The target was a bacterial peptidyl-prolyl cis-trans isomerase, an enzyme that speeds rotation about the peptide bond preceding proline. The site was an aromatic pocket bordered by loops and charged side chains.

Target sequence: MRISSSLVLAGLLAAPFAAAQAAGPVTTASGLVYESLKDGTGESPKATDTVKVHYKGTFLDGKEFDSSYKRGEPTSFPLNRVIPCWTEGVQRMKPGGKAKLTCPPAIAYGAAGAGGVIPPNATLNFEVELISVGR

The binder was a nanobody, with binding loops CDR1, CDR2 and CDR3, and began as: QVQLVETGGGLVQAGGSLRLSCATSGFTFDVILSGWYRQAPGKERELVASILGNGRIYYADSVKGRFTISRDNAKNTISLEMNSLKPDDTAVYYCNINSLFMSTNDNWGQGTQVTVSS

Predicted complex (target, then binder):
């Protein structure tokens, strides 16, 4: 009498963990709401770096006020010379990444607005694609 | 580093005219916003006029119909033609260039004094 071992083929499918690591928006102490849309790689920029980005800026109602895509080329900025929302938010990114930044007026253009384009006390949304960091 | 040099100020009688000029250089960003600002003693700096890269222009209510802003991209100059000047227009005038996100508080020249006598 011999006991034949049953062949139990347990296919352990490793569950993909991507959804558990894709965090939703984070609100920082400054009031910035940061949401990664696409992960980048490499080192994040420092505040003293120049960054090259594509971006789209919209008001809360979705109306666009500016876009580098419509100009047909990326734009470069010294990161320590931009509104505080961008100085903080873009440092969380890595090259090749995309993020959504929601900028309350206190870390954007405040009560003064900007150049007749940004009204006083506006909260702004930016979708930012970090193309490169110029160190 | 951004360099901003304002010229063309001076003393003028009420009702007179001046033309301010701003030479700009040393920027490494696309200029999306060019503007003239002014600051009277004891007051905050205020926007007088601005021009976007697409040609759209803004004027403060206090200067509408009297002031004209223009930009010459080939010469990297910004001009402010001021007509029908009033004593309340007395201030130091500053130009600025920017992208839309860049802070305007860090890139200022020496300015040019405009004094309008009554």
């Amino acid at each position: 009498m011999r006991i034949s071992s049953s062949l139990v083929l347990a296919g352990l499918l490793a569950a993909p963990f991507a959804a558990a690591q894709a965090a939703g928006p984070v609100t920082t102490a400054s009031g910035l709401v940061y949401e990664s849309l696409k992960d980048g790689t490499g080192e994040s920029p420092k505040a003293t770096d120049t960054v090259k980005v594509h971006y789209k800026g919209t008001f809360l109602d979705g109306k666009e006020f500016d876009s580098s895509y419509k100009r047909g080329e990326p734009t470069s900025f010294p990161l320590n010379r931009v509104i505080p929302c961008w100085t903080e938010g873009v440092q969380r990114m890595k090259p090749g990444g995309k993020a959504k930044l929601t900028c309350p007026p206190a870390i954007a253009y405040g009560a003064a607005g900007a150049g007749g384009v940004i009204p006083p006390n506006a909260t702004l949304n930016f979708e930012v694609e970090l193309i490169s960091v110029g160190r | 580093q951004v360099q901003l040099v304002e010229t063309g100020g001076g003393l003028v009688q009420a009702g007179g005219s001046l033309r301010l000029s701003c030479a700009t250089s040393g920027f490494t960003f696309d200029v999306i916003l060019s503007g003239w600002y002014r600051q009277a003693p004891g007051k905050e700096r205020e926007l007088v006029a601005s021009i976007l890269g697409n040609g759209r222009i803004y004027y403060a209510d206090s200067v509408k119909g009297r002031f004209t802003i223009s930009r010459d991209n080939a010469k990297n100059t910004i001009s402010l033609e001021m007509n029908s000047l009033k004593p309340d227009d007395t201030a130091v005038y500053y130009c600025n260039i920017n992208s839309l996100f860049m802070s305007t508080n860090d890139n200022w020249g020496q300015g040019t004094q405009v004094t309008v006598s009554s």

Residues are numbered sequentially along each chain, not by an antibody scheme. All structures and binding changes here were predicted by computation, not observed. Each variant was made from the current lead, initially the starting design, and compared with it.

The first variant carried I32V and S99P. The binder's Ile32 had grazed target Tyr55, Asp66 and Arg71, and its Ser99 had brushed target Phe77. Predicted binding was about as strong as in the current lead, which stayed. Val32 made no lasting contact and Pro99 just reached target Tyr109, suggesting little was at stake.

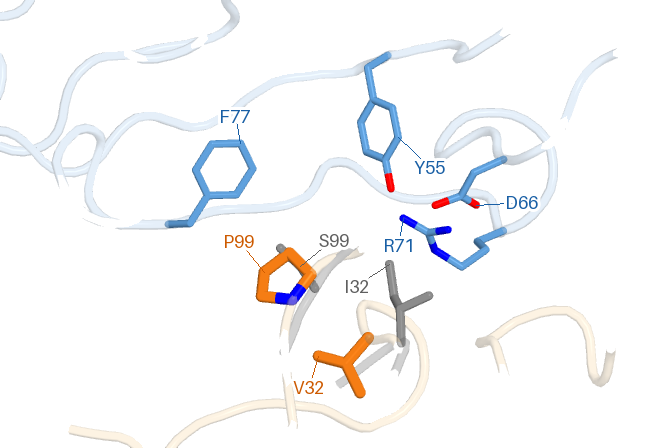
I32V and S99P, with old side chains gray, new ones orange, and target Tyr55, Asp66, Arg71 and Phe77 blue. Each close-up shows one of several predicted models, with close polar atoms joined by dashes; the text follows the consensus of the predictions, so the two can differ.

F29S came with L100I. Binder Phe29 had no stable contact, while Leu100 in CDR3 lay against target Phe65 and Asp66, its backbone hydrogen-bonded to Tyr109. Following these mutations, the binder was predicted to bind more weakly, and both were dropped. It could not be placed reliably, so no contacts explained the loss.

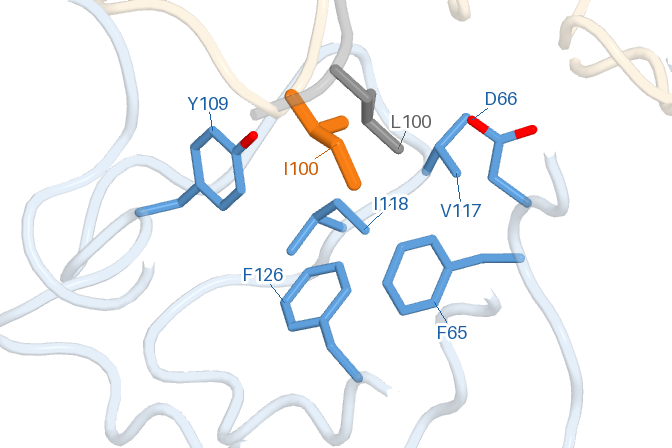
L100I beside target Phe65, Asp66 and Tyr109.

S99Y and L100F put aromatic rings where binder Ser99 had skimmed target Phe77 and binder Leu100 had met target Phe65, Asp66 and Tyr109. The prediction placed the variant about level with the current lead, which was kept. Its pose was uncertain, so the tie did not show that either ring fitted.

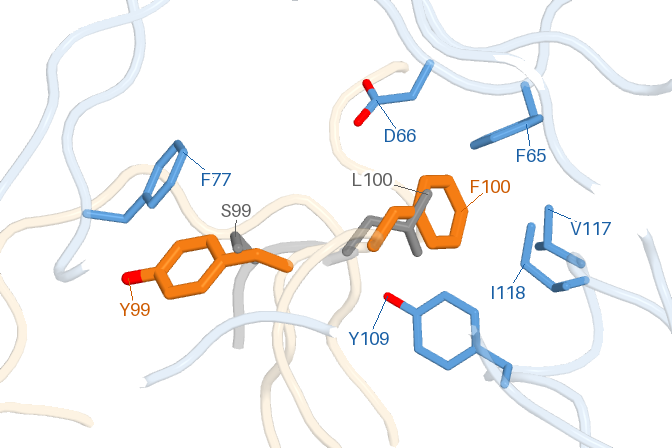
S99Y and L100F near target Phe65, Asp66, Phe77 and Tyr109.

F101L and T104D also changed CDR3. Binder Phe101 had sat among target Tyr55, Phe77, Val82, Trp86 and Phe126, with backbone hydrogen bonds to Ile83 and Tyr109. Binder Thr104 had no regular partner. In this variant, predicted binding was far stronger, and it became the current lead.

Leu101 kept the aromatic packing and the bond to target Ile83, and now touched Ile83 instead of Val82, though its bond to Tyr109 went. Asp104 formed a salt bridge with target Arg81, and binder Asp30 and Ser103 gained hydrogen bonds. The smaller leucine may have seated the loop better, or the charge pair may have helped; their effects were not separated.

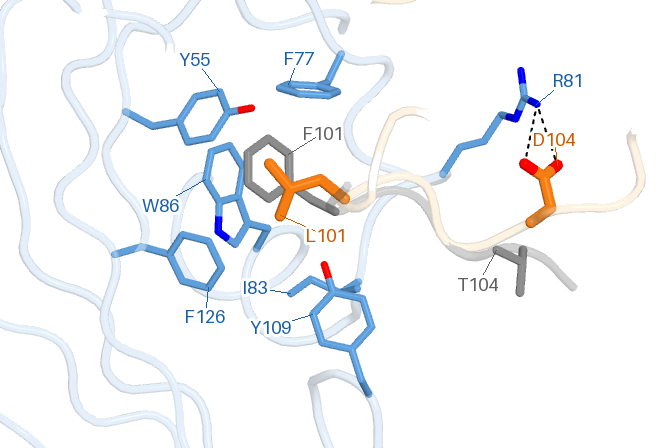
F101L and T104D with target Tyr55, Phe77, Arg81, Ile83, Trp86 and Phe126.

D30L and S50L replaced polar residues. Asp30 in CDR1 had a salt bridge to target Arg71 and a hydrogen bond to Thr75, though it lay near the like-charged Glu73. Ser50 in CDR2 had hydrogen-bonded to the backbone of target Gly115. The binder was then predicted to bind far more weakly, and the current lead stood. The pose shifted, with Leu30 against target Asp66, Leu50 disengaged, and packing on target Gly115 and Gly116 lost. Leucine cannot make those polar bonds, a likely cause.

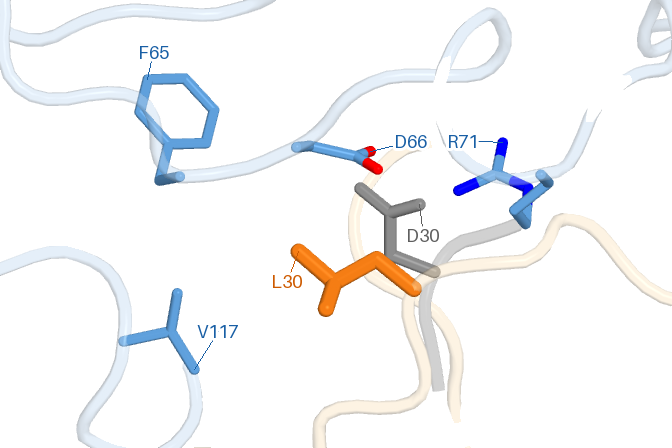
D30L, with the old binder laid onto the new pose, near target Phe65, Asp66, Arg71 and Val117.

R56Y was paired with S103R. Binder Arg56 had been close to another positive residue, target Lys63, while binder Ser103 had hydrogen-bonded to the backbone of target Arg81 and touched Val82. Modelling ranked the variant above the current lead, which it replaced. Tyr56 rested on target Val117, and Arg103 kept the backbone-to-backbone bond while lying along target Arg81 through Pro84. Both reduced repulsion and added packing may have contributed.

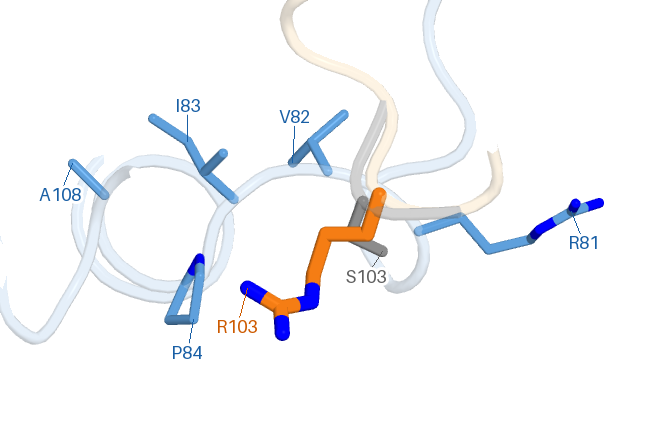
S103R alongside target Arg81, Val82, Ile83 and Pro84.

I32K, S50Q and Y58Q came together. The binder's Ile32 had touched target Asp66 and Arg71, its Ser50 had bonded to target Gly115, and its Tyr58 had covered target Gly116. In this variant, computed binding was far weaker, and it was set aside. No dependable pose emerged, though long polar side chains might have been poor substitutes at such close contacts.

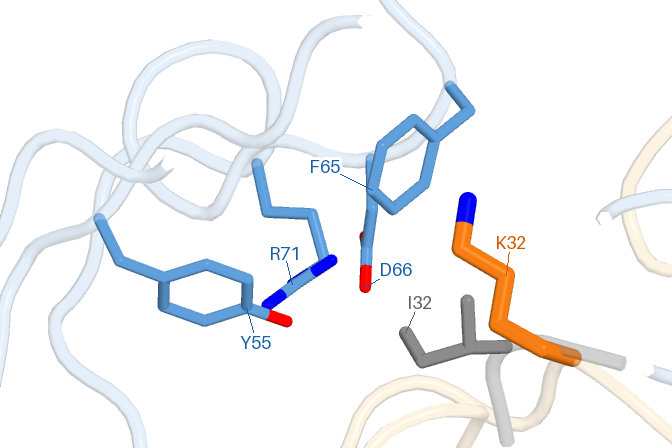
I32K with target Tyr55, Phe65, Asp66 and Arg71.

G53R and R103Q altered binder Gly53, which had no persistent contact, and Arg103, which had lain along target Arg81 through Pro84. Following these mutations, the binder was expected to bind more strongly and became the current lead. Gln103 held the backbone bond and still touched target Val82 and Ile83. Arg53 packed against target Arg71, which binder Ile32 no longer did. Arginines can stack despite their like charges, which may have helped, but neither mutation was tested alone.

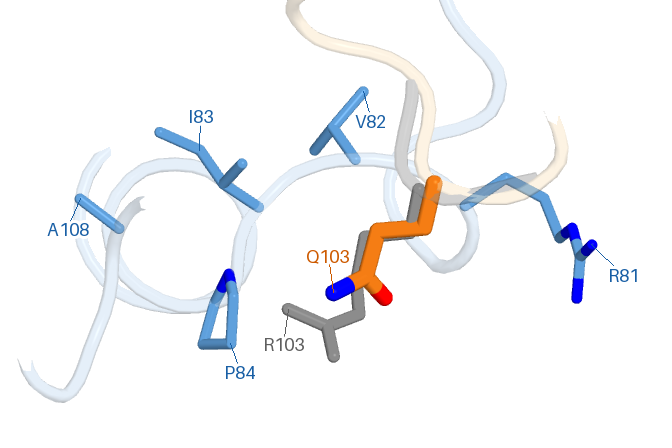
R103Q beside target Arg81, Val82, Ile83 and Pro84.

L100Q and L101F changed the binder's adjacent leucines. The first had contacted target Phe65, Tyr109 and Ile118, and the second had occupied the aromatic pocket. The calculation put this variant far below the current lead, and it was discarded. Its pose was unresolved. Since phenylalanine had fitted the pocket in the starting design, a polar glutamine among hydrophobic neighbours was a plausible cost, though either mutation could have hurt.

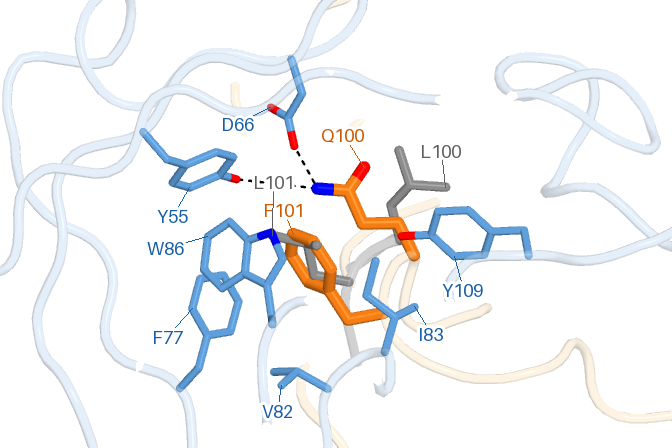
L100Q and L101F among target Tyr55, Asp66, Phe77, Trp86 and Tyr109.

Next came N54S, S99R and D106P. Binder Asn54 had hydrogen-bonded to the backbone of target Glu64, whereas binder Ser99 and Asp106 had no sustained contacts. Modelled binding was far weaker than in the current lead, which remained. Ser54 only grazed target Phe65, and Arg99 and Pro106 found no partners. Binder Tyr56 reached target Lys63, but binder Asp30 lost its bond to target Thr75. Lost hydrogen bonds or a proline-distorted CDR3 could have been responsible.

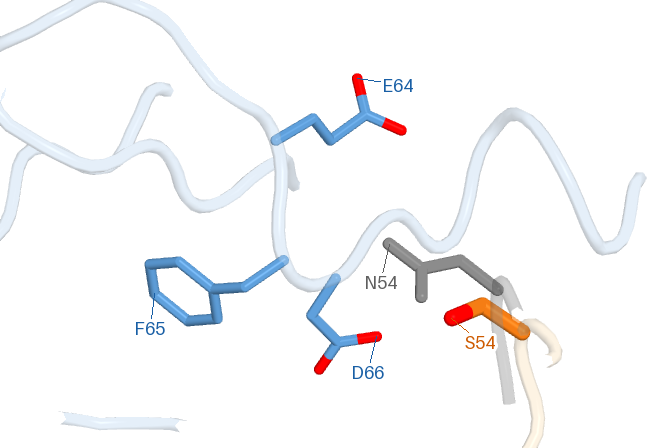
N54S near target Glu64, Phe65 and Asp66.

S50I and L100F enlarged binder Ser50, bonded to target Gly115, and binder Leu100, nestled against target Phe65, Tyr109 and Ile118. With these mutations, the binder was predicted to bind far more weakly, so neither was kept. There was no trustworthy pose to inspect, but isoleucine lacks serine's hydroxyl, and either larger residue may have crowded the interface.

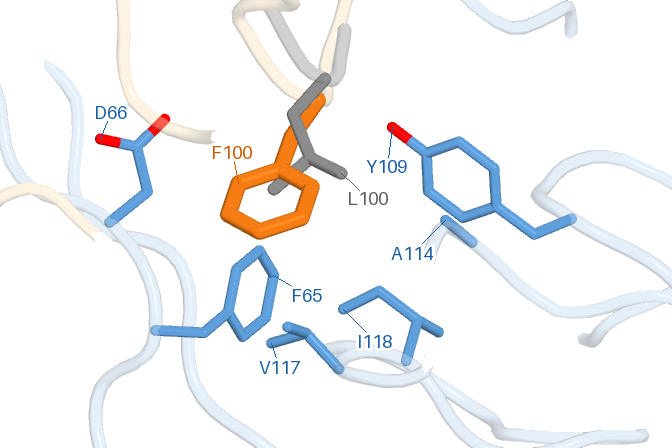
L100F with target Phe65, Tyr109, Val117 and Ile118.

L52I accompanied L100R. Binder Leu52 had leaned on target Phe65 and Val117, sharing Phe65 with binder Leu100. The prediction placed the variant far below the current lead, and it was dropped. Its placement was again uncertain. Burying a charge in the hydrophobic patch at target Phe65 and Tyr109 would probably be costly, although L52I may have contributed.

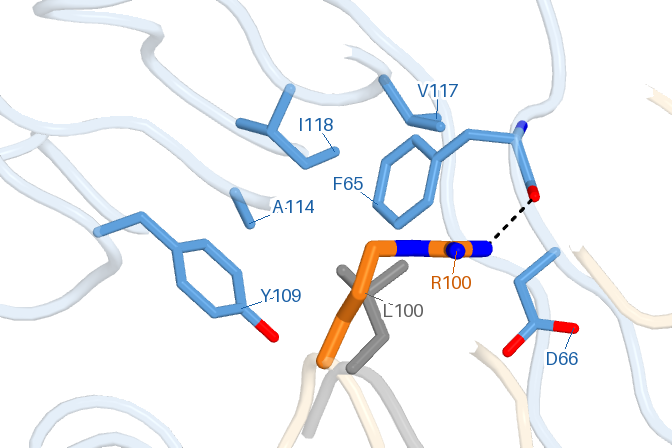
L100R with target Phe65, Asp66, Tyr109 and Ile118.

I32V and Y56H trimmed binder Ile32 and Tyr56, which had touched target Asp66 and Val117 respectively. In this variant, expected binding was about as strong as in the current lead, which stayed. Val32 still reached Asp66, while His56 made no lasting contact, suggesting that the tyrosine's packing was dispensable.

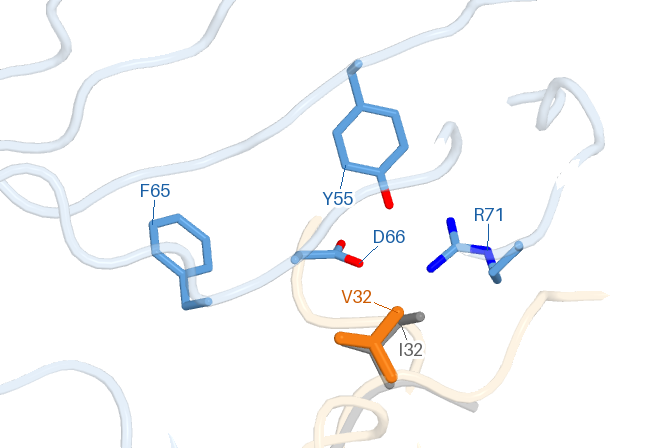
I32V beside target Tyr55, Phe65, Asp66 and Arg71.

M102S was combined with Q103R. Binder Met102 had lain across target Phe77, Pro78 and Arg81, and binder Gln103 against target Val82 and Ile83. Afterwards the binder was predicted to bind about as strongly as before, leaving the current lead unchanged. Ser102 merely brushed target Arg81 and Val82, while Arg103 added packing on Arg81. A loss and a gain may have cancelled.

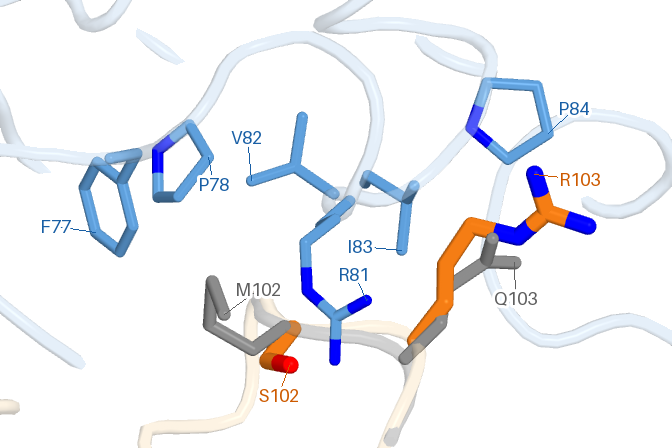
M102S and Q103R near target Phe77, Pro78, Arg81, Val82 and Ile83.

V31N and I57T were then tried with Q103R. Binder Val31 and Ile57 had no stable contacts, and Gln103 had its backbone bond to target Arg81 and packing on Val82 and Ile83. Modelling ranked this variant above the current lead, and it took over. Arg103 added hydrogen bonds to the backbone of target Asn80 and Val82, Thr57 grazed target Val117, and Asn31 stayed unengaged. Target Arg81 lost its salt bridge to binder Asp104 and its contact with binder Met102. Arginine is a good donor to backbone carbonyls, which may explain the gain, but its mixed history here left room for the other mutations to have mattered.

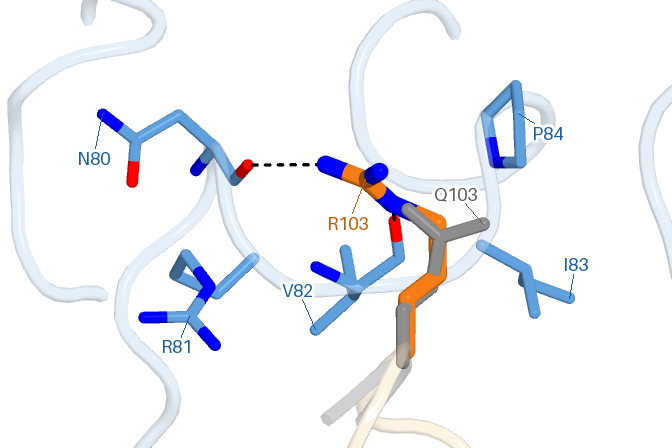
Q103R alongside target Asn80, Arg81, Val82, Ile83 and Pro84.

I32F, L33I and L100F changed three packing residues. The binder's Ile32 had met target Asp66, its Leu33 target Ala114 and Val117, and its Leu100 target Phe65 and Tyr109. Computed binding was far weaker than in the current lead, which was retained. Phe32 still touched Asp66 and Ile33 lay on target Gly115 and Val117, but Phe100 kept only the backbone bond to Tyr109. Binder Asp30 lost its salt bridge and hydrogen bond, and binder Leu52 left Phe65. The bulkier rings may have pushed these neighbours away.

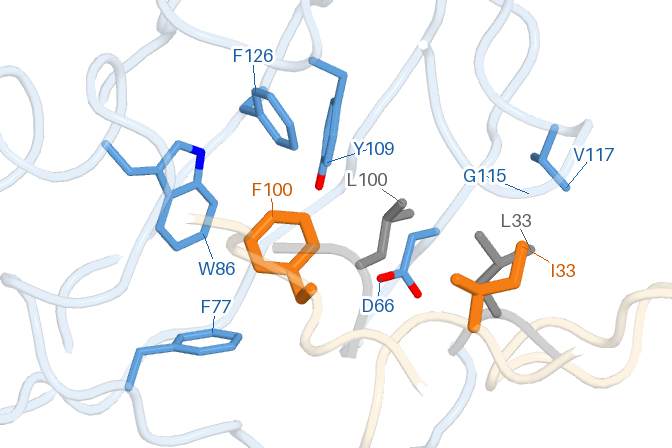
L100F and L33I among target Asp66, Tyr109, Gly115 and Val117.

I32L and L52V altered binder Ile32, against target Asp66, and binder Leu52, which had spanned target Phe65 and Val117. Following these mutations, the binder was expected to bind far more weakly, and both were rejected. Leu32 kept its contact, but Val52 reached only Val117, and binder Leu33 came away from target Ala114 and Val117. Valine may have been too short to bridge the patch, though leucine's different branching at position 32 could also have disturbed CDR1.

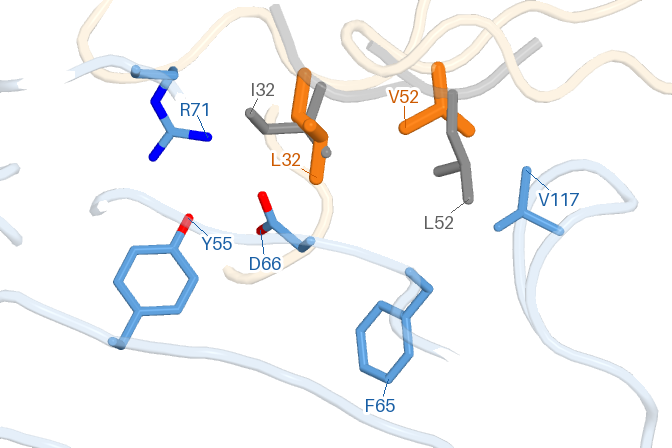
I32L and L52V with target Phe65, Asp66, Arg71 and Val117.

D30S, I32F and M102G were made together. The binder's Asp30 had bonded to target Arg71 and Thr75, its Ile32 had touched target Asp66, and its Met102 had covered target Phe77 and Pro78. The prediction put the variant far below the current lead, which stood. Ser30 held no contact, Phe32 and Gly102 only skimmed the target, and binder Leu52 lost target Phe65, although binder Phe29 reached target Pro78. Losing the aspartate's bonds probably hurt, and glycine may have loosened CDR3.

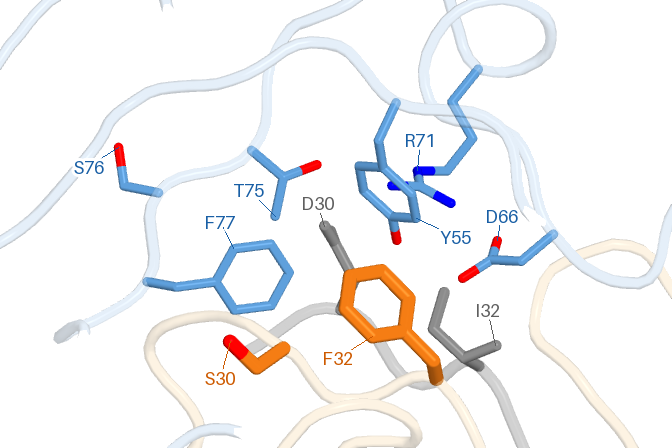
D30S and I32F near target Asp66, Arg71, Thr75 and Phe77.

The best design overall carried V31N, G53R, R56Y, I57T, F101L, S103R and T104D. It was predicted to bind far more strongly than the starting design, with a confidently modelled interface.

Final sequence: QVQLVETGGGLVQAGGSLRLSCATSGFTFDNILSGWYRQAPGKERELVASILRNGYTYYADSVKGRFTISRDNAKNTISLEMNSLKPDDTAVYYCNINSLLMRDNDNWGQGTQVTVSS

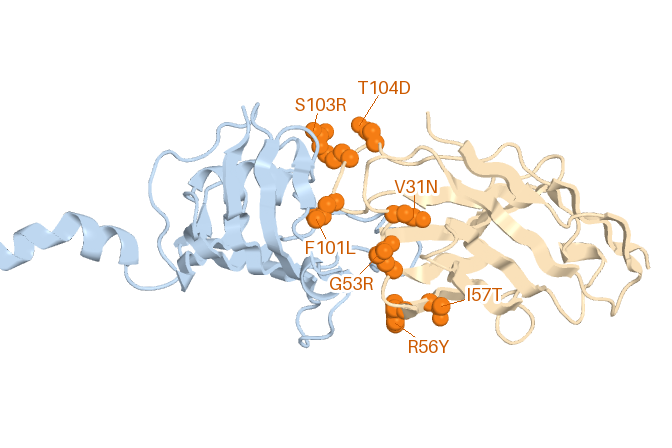
The whole final complex, with the target pale blue, the binder pale orange and side chains that differ from the start as orange spheres.

For this target, the predictions favored a CDR3 with leucines at binder positions 100 and 101, the first against target Phe65 and Tyr109 and the second in the pocket of Tyr55, Phe77, Ile83, Trp86 and Phe126. The loop's backbone hydrogen-bonded to target Arg81, Ile83 and Tyr109. A long polar side chain, arginine or glutamine, suited binder position 103, while Met102 and the Asp104 salt bridge appeared less essential.

Around that core, they favored short polar binder residues with specific partners: Asp30 for target Arg71 and Thr75, Ser50 for the backbone of target Gly115, and Asn54 for that of target Glu64. Binder Leu33, Leu47, Leu52 and Tyr58 covered the target's loop from Ala114 to Val117, with Leu52 also reaching target Phe65. Isoleucine or valine served at binder position 32, and tyrosine or histidine at 56.

The predictions argued against replacing binder Leu100, Leu52, Asp30 or Ser50, and against bulk or charge at position 32. Because mutations always came in combination, these preferences remained inferences, but even swaps among similar hydrophobic residues could be costly, suggesting that shape mattered here as well as chemistry.